The chemical problem at this site is to cover a mixed surface, where greasy side chains from two helices and a neighbouring loop lie among charges and backbone groups that need polar partners. The target was a transposase IS200-like domain-containing protein from Bacteroidota, possibly a single domain of it, and the binder was a nanobody. The structures and binding effects here are all model predictions, and experiments might show something different.

Target sequence: MSYVKIWLHCVWCVKDRAYHIPHSFRSELLKHFRANTEDKNIHLDFINAHENHVHALINMGKQQNISTIMQYLKGESSFWINSLNMFPYHFTWQDDYYAVSIGQSQVERVRKYIQDQDAHHQRITLDDEIKQLEEKYGFERLKD

Starting nanobody: EVQLVESGGGLVQAGGSLRLSCVASGISISGNAMAWYRQPPGNERDWVATIKGALTLYADSVKGRFTVSRDNAKNTLYLQMNSLEPEDTATYYCWDNNHRIWGQGTLVTVSS

Predicted structure:
């Protein structure tokens, strides 16, 4: 039996800042992500949403890959949201996403960070948060 | 001429009930995806409930208390609001997705 543990902190954003996620809809959106990941055998440890972006903490299986996981999260949810026909706009996620591997010892810290999203975003913008993640993890904006 | 007109708002004590109506003219709402939104004083317009065919969906804060329904013969969308709380105070708007139009809104005030 192989011993594999791959923790990922993932972040993805709405495509257009004018098309934010209504506050009262966020609970339905999160329930949908949890149900879909369960159906797809994706271990979603924690997920939280703010008006314009989503954070997820994922334990990736050895036979999974990040682009398939992100397709199941982003592609499926945008289709579902638009199928409800309840928003005054067409909902779309931005094509890009951030996914960073983290060590087991950091899992609890990252989970707390994701839990505290509403408090965190009372004081900083999405752009500032992305800069902080890029500095922390050493990313450059090199996207496909 | 196409419009949606909300009515049925007013002042009500906490624990009370109101039924909002959204009457469509110049269009048929039969089969349309429609929603109720509300805008509390000083806040953004936020989603309350959706009806699309047999599907109904509710914000958690109103589940079990509010019911969205439609009467095609009267071309009217309804929102039955029970067990009202002060936090439900807002201007309520109906939205027709097929025609992408809002009503003018109806004010609901819930006093303790």
């Amino acid at each position: 039996m192989s011993y594999v543990k791959i923790w990922l902190h993932c972040v993805w954003c709405v495509k257009d800042r004018a098309y934010h996620i209504p506050h009262s809809f966020r609970s339905e959106l999160l329930k949908h992500f949890r149900a879909n990941t369960e159906d797809k055998n994706i271990h979603l440890d924690f997920i939280n949403a703010h008006e314009n972006h989503v954070h997820a903490l994922i334990n990736m299986g050895k036979q999974q890959n990040i682009s398939t996981i992100m397709q199941y999260l982003k592609g499926e949810s945008s289709f579902w949201i638009n199928s409800l026909n309840m928003f005054p706009y067409h909902f779309t996620w931005q094509d890009d996403y951030y996914a960073v591997s983290i060590g087991q010892s950091q899992v609890e810290r990252v989970r707390k960070y994701i839990q505290d999203q509403d408090a965190h975003h009372q004081r900083i913008t999405l752009d500032d948060e992305i800069k902080q993640l890029e500095e922390k993890y050493g990313f450059e904006r090199l996207k496909d | 001429e196409v419009q949606l007109v909300e009515s049925g708002g007013g002042l009500v004590q906490a624990g009370g009930s109101l039924r909002l109506s959204c009457v469509a003219s110049g269009i048929s709402i039969s089969g349309n995806a429609m929603a109720w939104y509300r805008q509390p004083p000083g806040n953004e317009r936020d989603w309350v409930a959706t009806i699309k065919g047999a599907l109904t969906l509710y914000a958690d804060s109103v589940k079990g208390r509010f019911t969205v329904s439609r009467d095609n013969a009267k071309n009217t969308l309804y929102l039955q609001m029970n067990s009202l709380e002060p936090e439900d105070t807002a201007t309520y708007y109906c939205w027709d997705n097929n025609h992408r139009i809002w009503g003018q809104g109806t004010l609901v005030t819930v006093s303790s």

Numbering is sequential along each chain and follows no antibody scheme. At the start, the nanobody's framework supplied much of the interface. Its Trp47 lay against target Ser24, Phe25, Glu28 and Met86, its Asp46 and Tyr37 hydrogen-bonded to the target backbone, and its Asp60 and Lys63 formed salt bridges with target Lys31 and Glu28. The CDRs mostly met the target from Ser83 to Pro88. Every mutation below was in the nanobody, and each round was compared with the parent, the best design up to that point.

The first round put glutamine in place of Ala33, leucine in place of Tyr58 and threonine in place of Asn97, and computed binding went down sharply. Ala33 in CDR1 and Asn97 in CDR3 had both rested against target Asn85, while Tyr58 in CDR2 only grazed target Glu28. The variant had no reliable placement on the target, so crowding around Asn85 is only a guess.

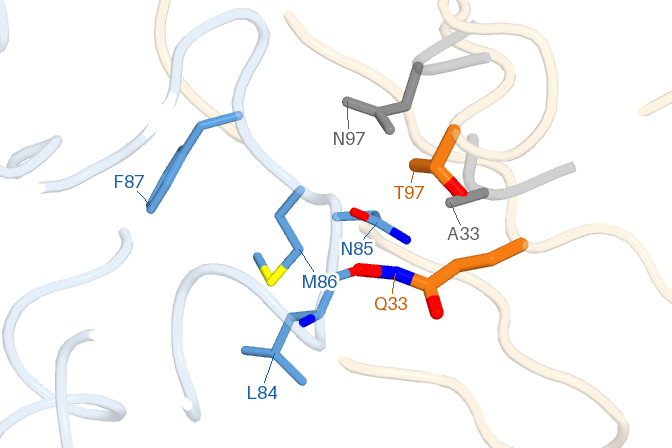
Glutamine in place of Ala33 and threonine in place of Asn97 near target Asn85 and Met86, with old side chains gray, new ones orange and target residues blue. The close-ups each come from a single predicted structure, whose polar contacts are dashed; the discussion ignores those that don't recur across predictions.

Methionine in place of Ala35, histidine in place of Leu57 and methionine in place of Trp95 were together predicted to weaken binding greatly, leaving no trustworthy complex. Ala35 in CDR1 had just reached target Met86, Leu57 in CDR2 had lain against target Glu28 and Leu84, and Trp95 in CDR3 had covered target Phe87 and Pro88. Losing that broad ring or making position 57 more polar could each have cost hydrophobic contact.

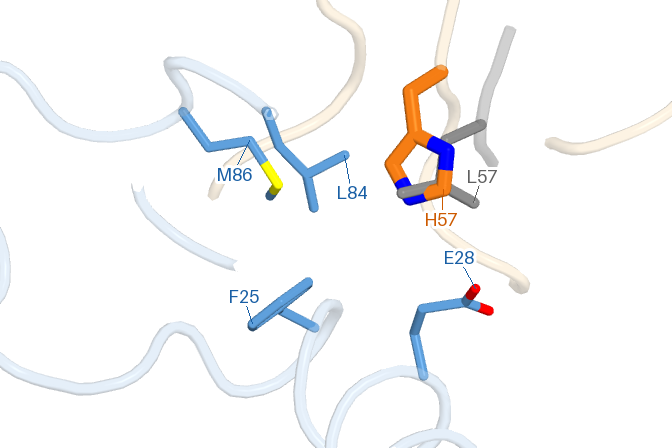
Histidine in place of Leu57, with target Phe25, Glu28, Leu84 and Met86.

With isoleucine in place of Thr50 and glycine in place of Leu57, both in CDR2, the nanobody was predicted to bind far more weakly, and its position became uncertain. Thr50 had sat against target Met86. Isoleucine added bulk there, while glycine removed the side chain that had met target Glu28 and Leu84, and either could have hurt.

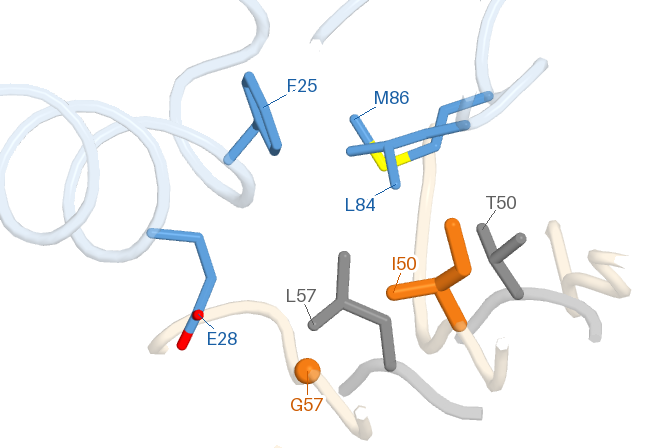
Isoleucine in place of Thr50 and glycine in place of Leu57, with target Glu28, Leu84 and Met86.

Next came tryptophan in place of Arg100 alone, and computed binding went down steeply. This CDR3 arginine had donated a hydrogen bond to the backbone of target Pro88. No dependable pose emerged, but a rigid, bulky ring may have fitted poorly where a flexible, charged chain had been.

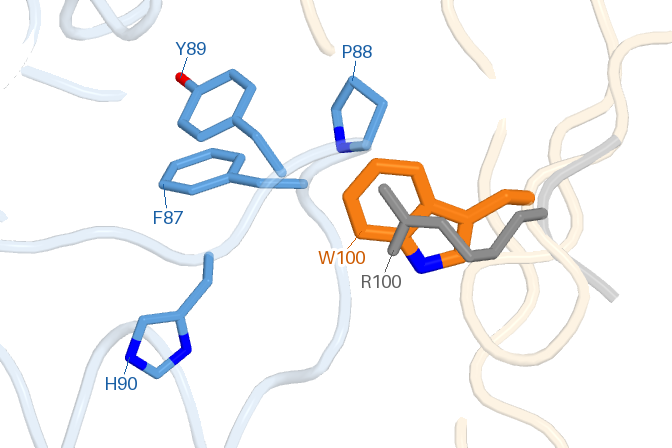
Tryptophan in place of Arg100, overlaid on the parent's pose near target Pro88 and Tyr89.

Tryptophan in place of Leu55, glycine in place of Ala59 and lysine in place of Asn97 were predicted to weaken binding severely. In CDR2, Leu55 had only brushed target Leu84, and Ala59 target Ser24. Glycine may have loosened the backbone, or lysine may have been awkward beside target Asn85, but with no credible complex the cause stayed open.

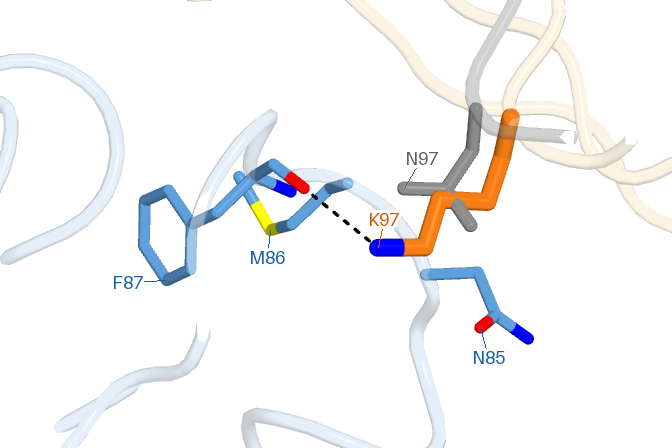
Lysine in place of Asn97, with target Asn85, Met86 and Phe87.

Phenylalanine in place of Tyr58 left computed binding about the same. Both rings made only glancing contact with target Glu28, so the hydroxyl appeared to contribute little. The parent kept its tyrosine.

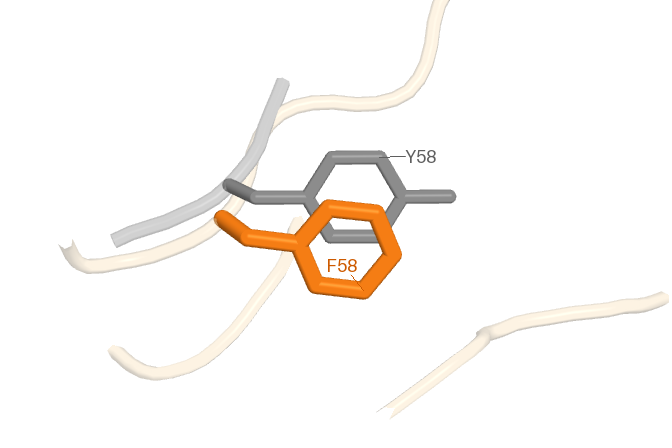
Phenylalanine in place of Tyr58, with no target residue near enough to be drawn.

Valine in place of Thr50 also made no real difference to predicted binding and was not kept. Valine has nearly the shape of threonine, with a methyl for the hydroxyl, and it met target Met86 just as threonine had. Extra hydrophobicity at the same size apparently earned nothing.

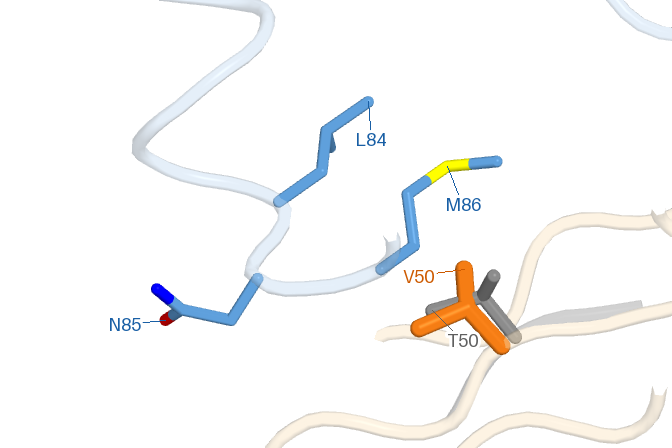
Valine in place of Thr50, with target Leu84, Asn85 and Met86.

Tyrosine in place of Leu55 was predicted to strengthen binding. Where leucine had scarcely reached target Leu84, the longer, flat tyrosine settled against it, probably burying more of that greasy side chain. This variant became the parent.

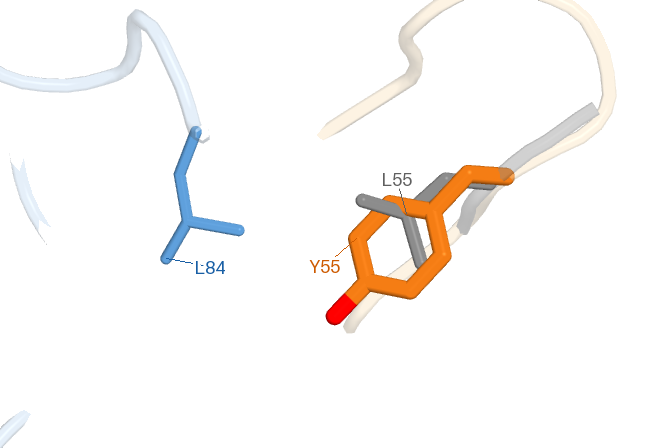
Tyrosine in place of Leu55, beside target Leu84.

When the new parent received leucine in place of Lys52 and tyrosine in place of Leu57, computed binding went down a long way and the pose became unreliable. Lys52 in CDR2 had hydrogen-bonded to target Asn85 and the backbone of target Ser83, which leucine's side chain cannot do. Tyrosine may also have been too bulky where Leu57 had met target Glu28.

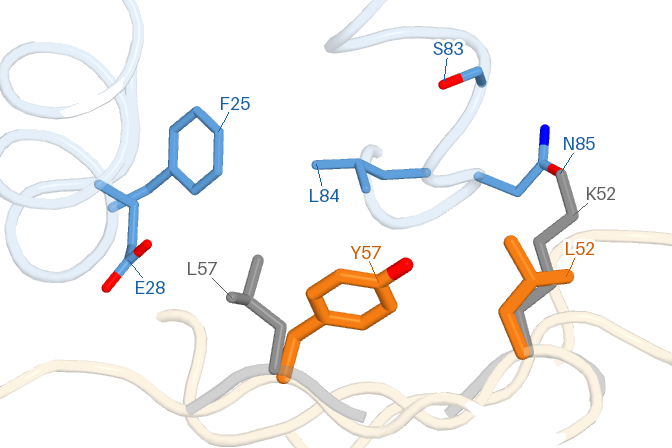
Leucine in place of Lys52 and tyrosine in place of Leu57, overlaid on the parent's pose near target Glu28, Ser83 and Asn85.

A variant with phenylalanine in place of Thr50, phenylalanine in place of Leu57 and aspartate in place of Tyr58 was predicted to bind much more weakly. It could not be placed with confidence. The two rings may have crowded the old contacts with target Met86 and Glu28, and the aspartate brought a negative charge near that same glutamate.

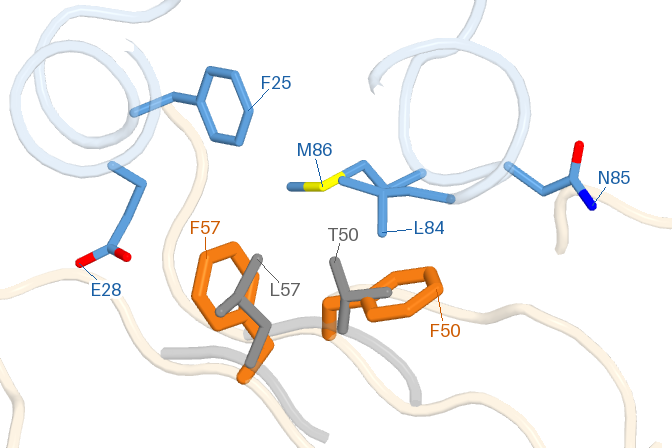
Phenylalanine in place of both Thr50 and Leu57, with target Glu28, Leu84 and Met86.

Asparagine in place of Tyr55 with lysine in place of Arg100 left predicted binding essentially unchanged, so the parent stayed. Neither new residue held a steady contact, meaning that the packing on target Leu84 and the hydrogen bond to target Pro88 were both gone. The contacts did not explain why this cost so little, though the two mutations may have offset each other.

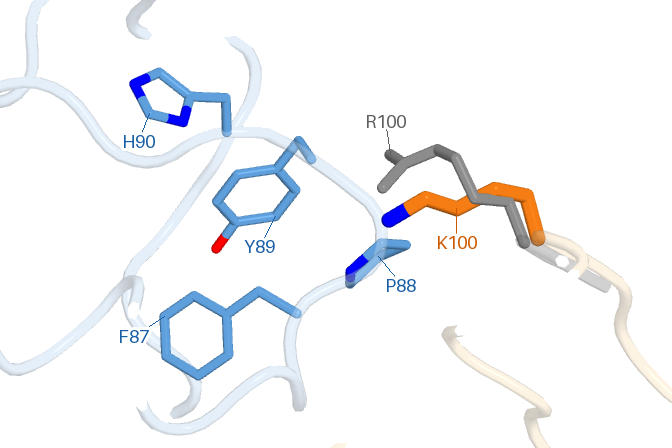
Lysine in place of Arg100, with target Phe87, Pro88, Tyr89 and His90.

Computed binding went down heavily with leucine in place of Lys52 and histidine in place of Tyr55, and no convincing complex formed. The parent's hydrogen bonds to target Ser83 and Asn85 and its packing on target Leu84 were all at stake. Since position 55 had just tolerated asparagine, suspicion fell more on Leu52, although it was never tested alone.

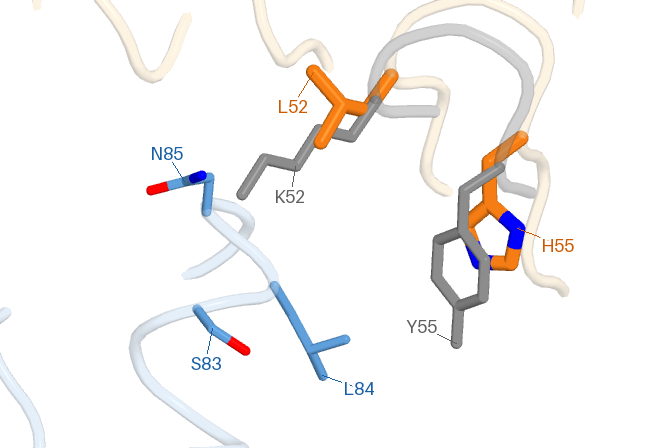
Leucine in place of Lys52 and histidine in place of Tyr55, with target Ser83, Leu84 and Asn85.

With proline in place of Ala59 and lysine in place of Arg100, the nanobody was predicted to bind more tightly. Proline pressed against target Ser24, which alanine had only skimmed, and nanobody Trp47 gained a backbone hydrogen bond to that serine. Lys100 again had no steady partner, and nanobody Leu57 eased away from target Glu28. Proline's rigid ring may have steadied the region facing Ser24, but the gain belonged to the pair, and both were carried forward.

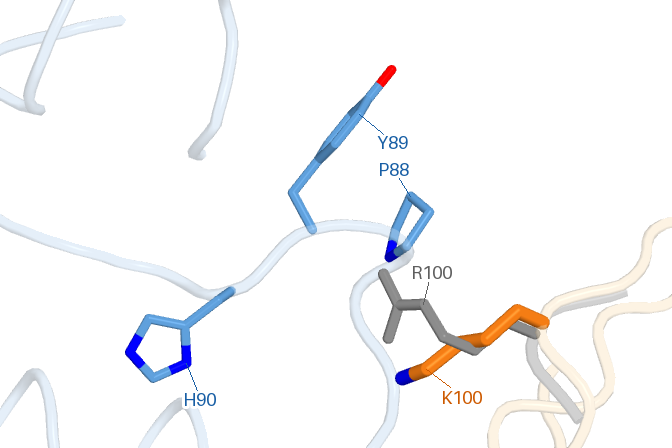
Lysine in place of Arg100, with target Pro88, Tyr89 and His90.

Phenylalanine in place of Thr50, serine in place of Pro59 and tyrosine in place of Asn97 were then predicted to weaken binding drastically. The parent's residues had met target Met86, Ser24 and Asn85, respectively. The variant lacked a reliable pose, perhaps because two large rings crowded the target loop while the proline's rigidity was lost.

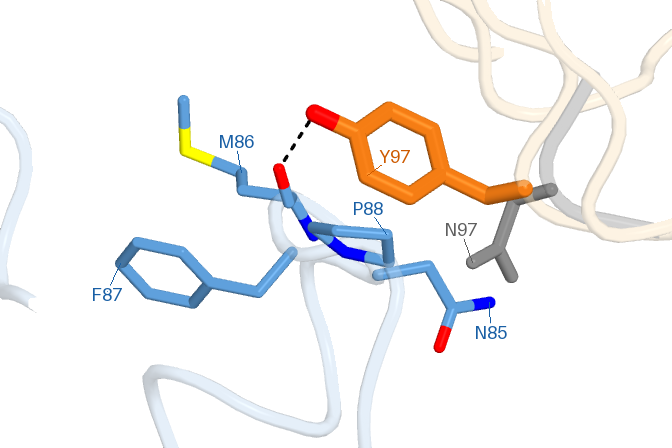
Tyrosine in place of Asn97, with target Asn85, Met86, Phe87 and Pro88.

Alanine in place of Pro59, together with asparagine in place of His99, made computed binding go down markedly. Contact with target Ser24 became marginal again, nanobody Trp47 lost its backbone bond to that serine, and nanobody Lys52 lost its bond to target Asn85, although Leu57 returned to target Glu28. This fitted a useful role for proline. However, earlier parents had managed with alanine, so the CDR3 mutation may have mattered indirectly, even though neither residue at 99 touched the target steadily.

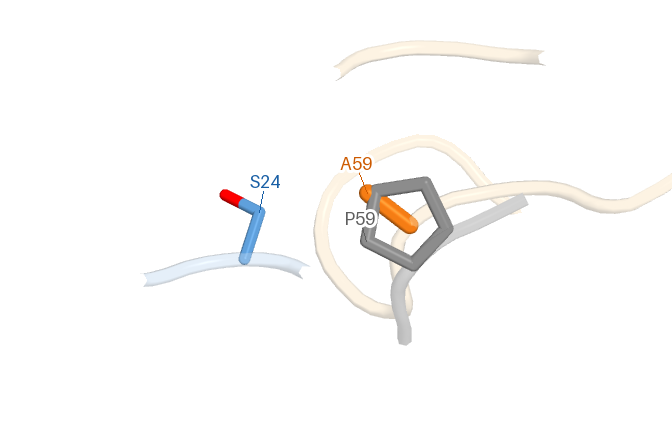
Alanine in place of Pro59, beside target Ser24.

Serine in place of Thr50, glutamine in place of Lys52 and methionine in place of Leu57 were predicted to strengthen binding, and this variant became the parent. The smaller serine still met target Met86. Glutamine gave up the bond to the backbone of target Ser83, but it kept one to target Asn85 and also nestled against that residue, amide to amide. Methionine lay against target Glu28 and Leu84, which leucine had by then barely reached. Its flexible, unbranched chain plausibly fitted better, though none of the three mutations was isolated.

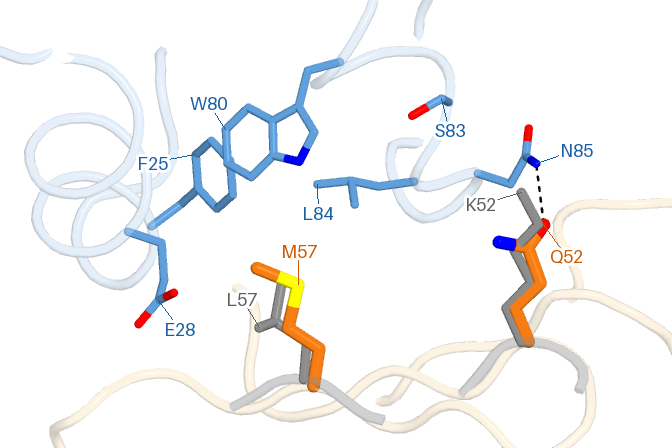
Glutamine in place of Lys52 and methionine in place of Leu57, with target Glu28, Ser83, Leu84 and Asn85.

Predicted binding held about level with serine in place of Ala33. Both small side chains rested on target Asn85, and the added hydroxyl found no hydrogen bond to the target. Alanine was retained.

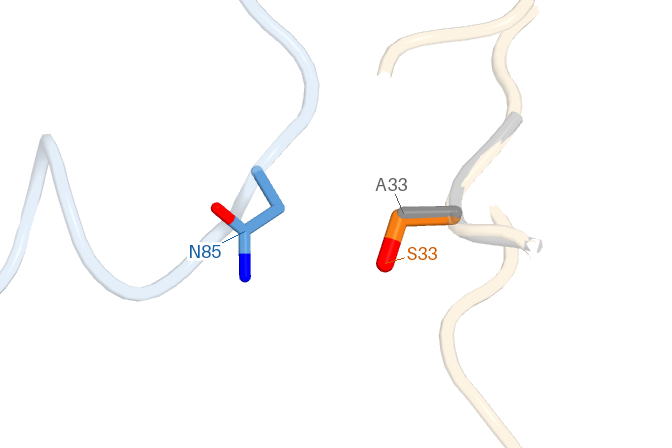
Serine in place of Ala33, beside target Asn85.

With tyrosine in place of Ala35, the nanobody was predicted to bind far more weakly and had no dependable pose. Alanine's light touch on target Met86 evidently did not mean there was room for a ring. Crowding, against the target or within the nanobody, would also fit the earlier variant with methionine here.

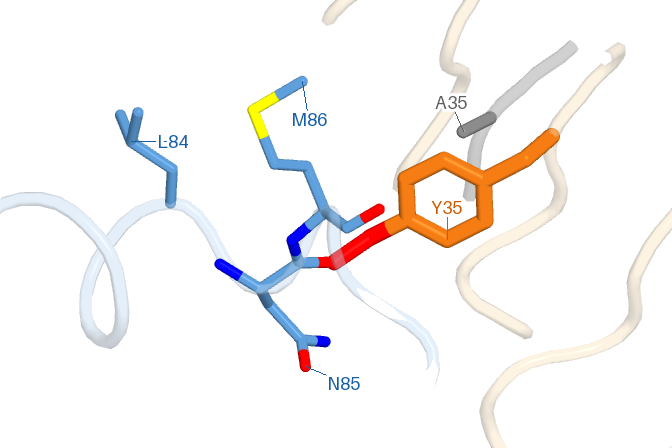
Tyrosine in place of Ala35, with target Leu84, Asn85 and Met86.

The best design overall carried Ser50, Gln52, Tyr55, Met57, Pro59 and Lys100. It was predicted to bind far more tightly than the starting nanobody, with a confidently modelled interface.

Final nanobody: EVQLVESGGGLVQAGGSLRLSCVASGISISGNAMAWYRQPPGNERDWVASIQGAYTMYPDSVKGRFTVSRDNAKNTLYLQMNSLEPEDTATYYCWDNNHKIWGQGTLVTVSS

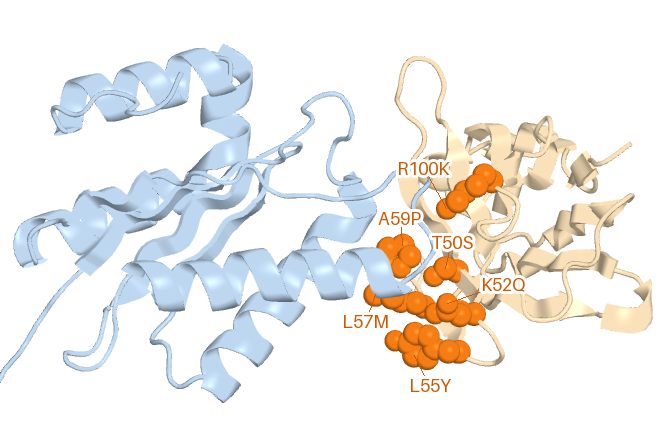
The whole final complex, with the target pale blue, the nanobody pale orange and side chains that differ from the start as orange spheres.

For this target, the predictions favor a binder that keeps the framework contacts, although these were never mutated: Trp47 across target Ser24, Phe25, Glu28 and Met86, polar Tyr37, Glu44 and Asp46, and Asp60 and Lys63 opposite target Lys31 and Glu28. Binder Trp95 and Trp102 provide aromatic cover for target Pro88. Around target Asn85 and Met86, the predictions favor small side chains at binder positions 33, 35 and 50, asparagine at 97, and a hydrogen-bonding residue such as glutamine at 52. A flexible hydrophobic chain at 57 suits target Glu28 and Leu84, and proline at 59 suits target Ser24. Tyrosine at 55 helped when introduced, though it was not among the final design's main contacts, and position 100 accepted lysine or arginine.

The clearest things to avoid are tyrosine at binder position 35 and tryptophan at 100, each predicted to weaken binding greatly by itself. Rings at 50, 57 or 97, leucine at 52 and glycine at 57 or 59 also deserve caution, though they were only seen alongside other mutations.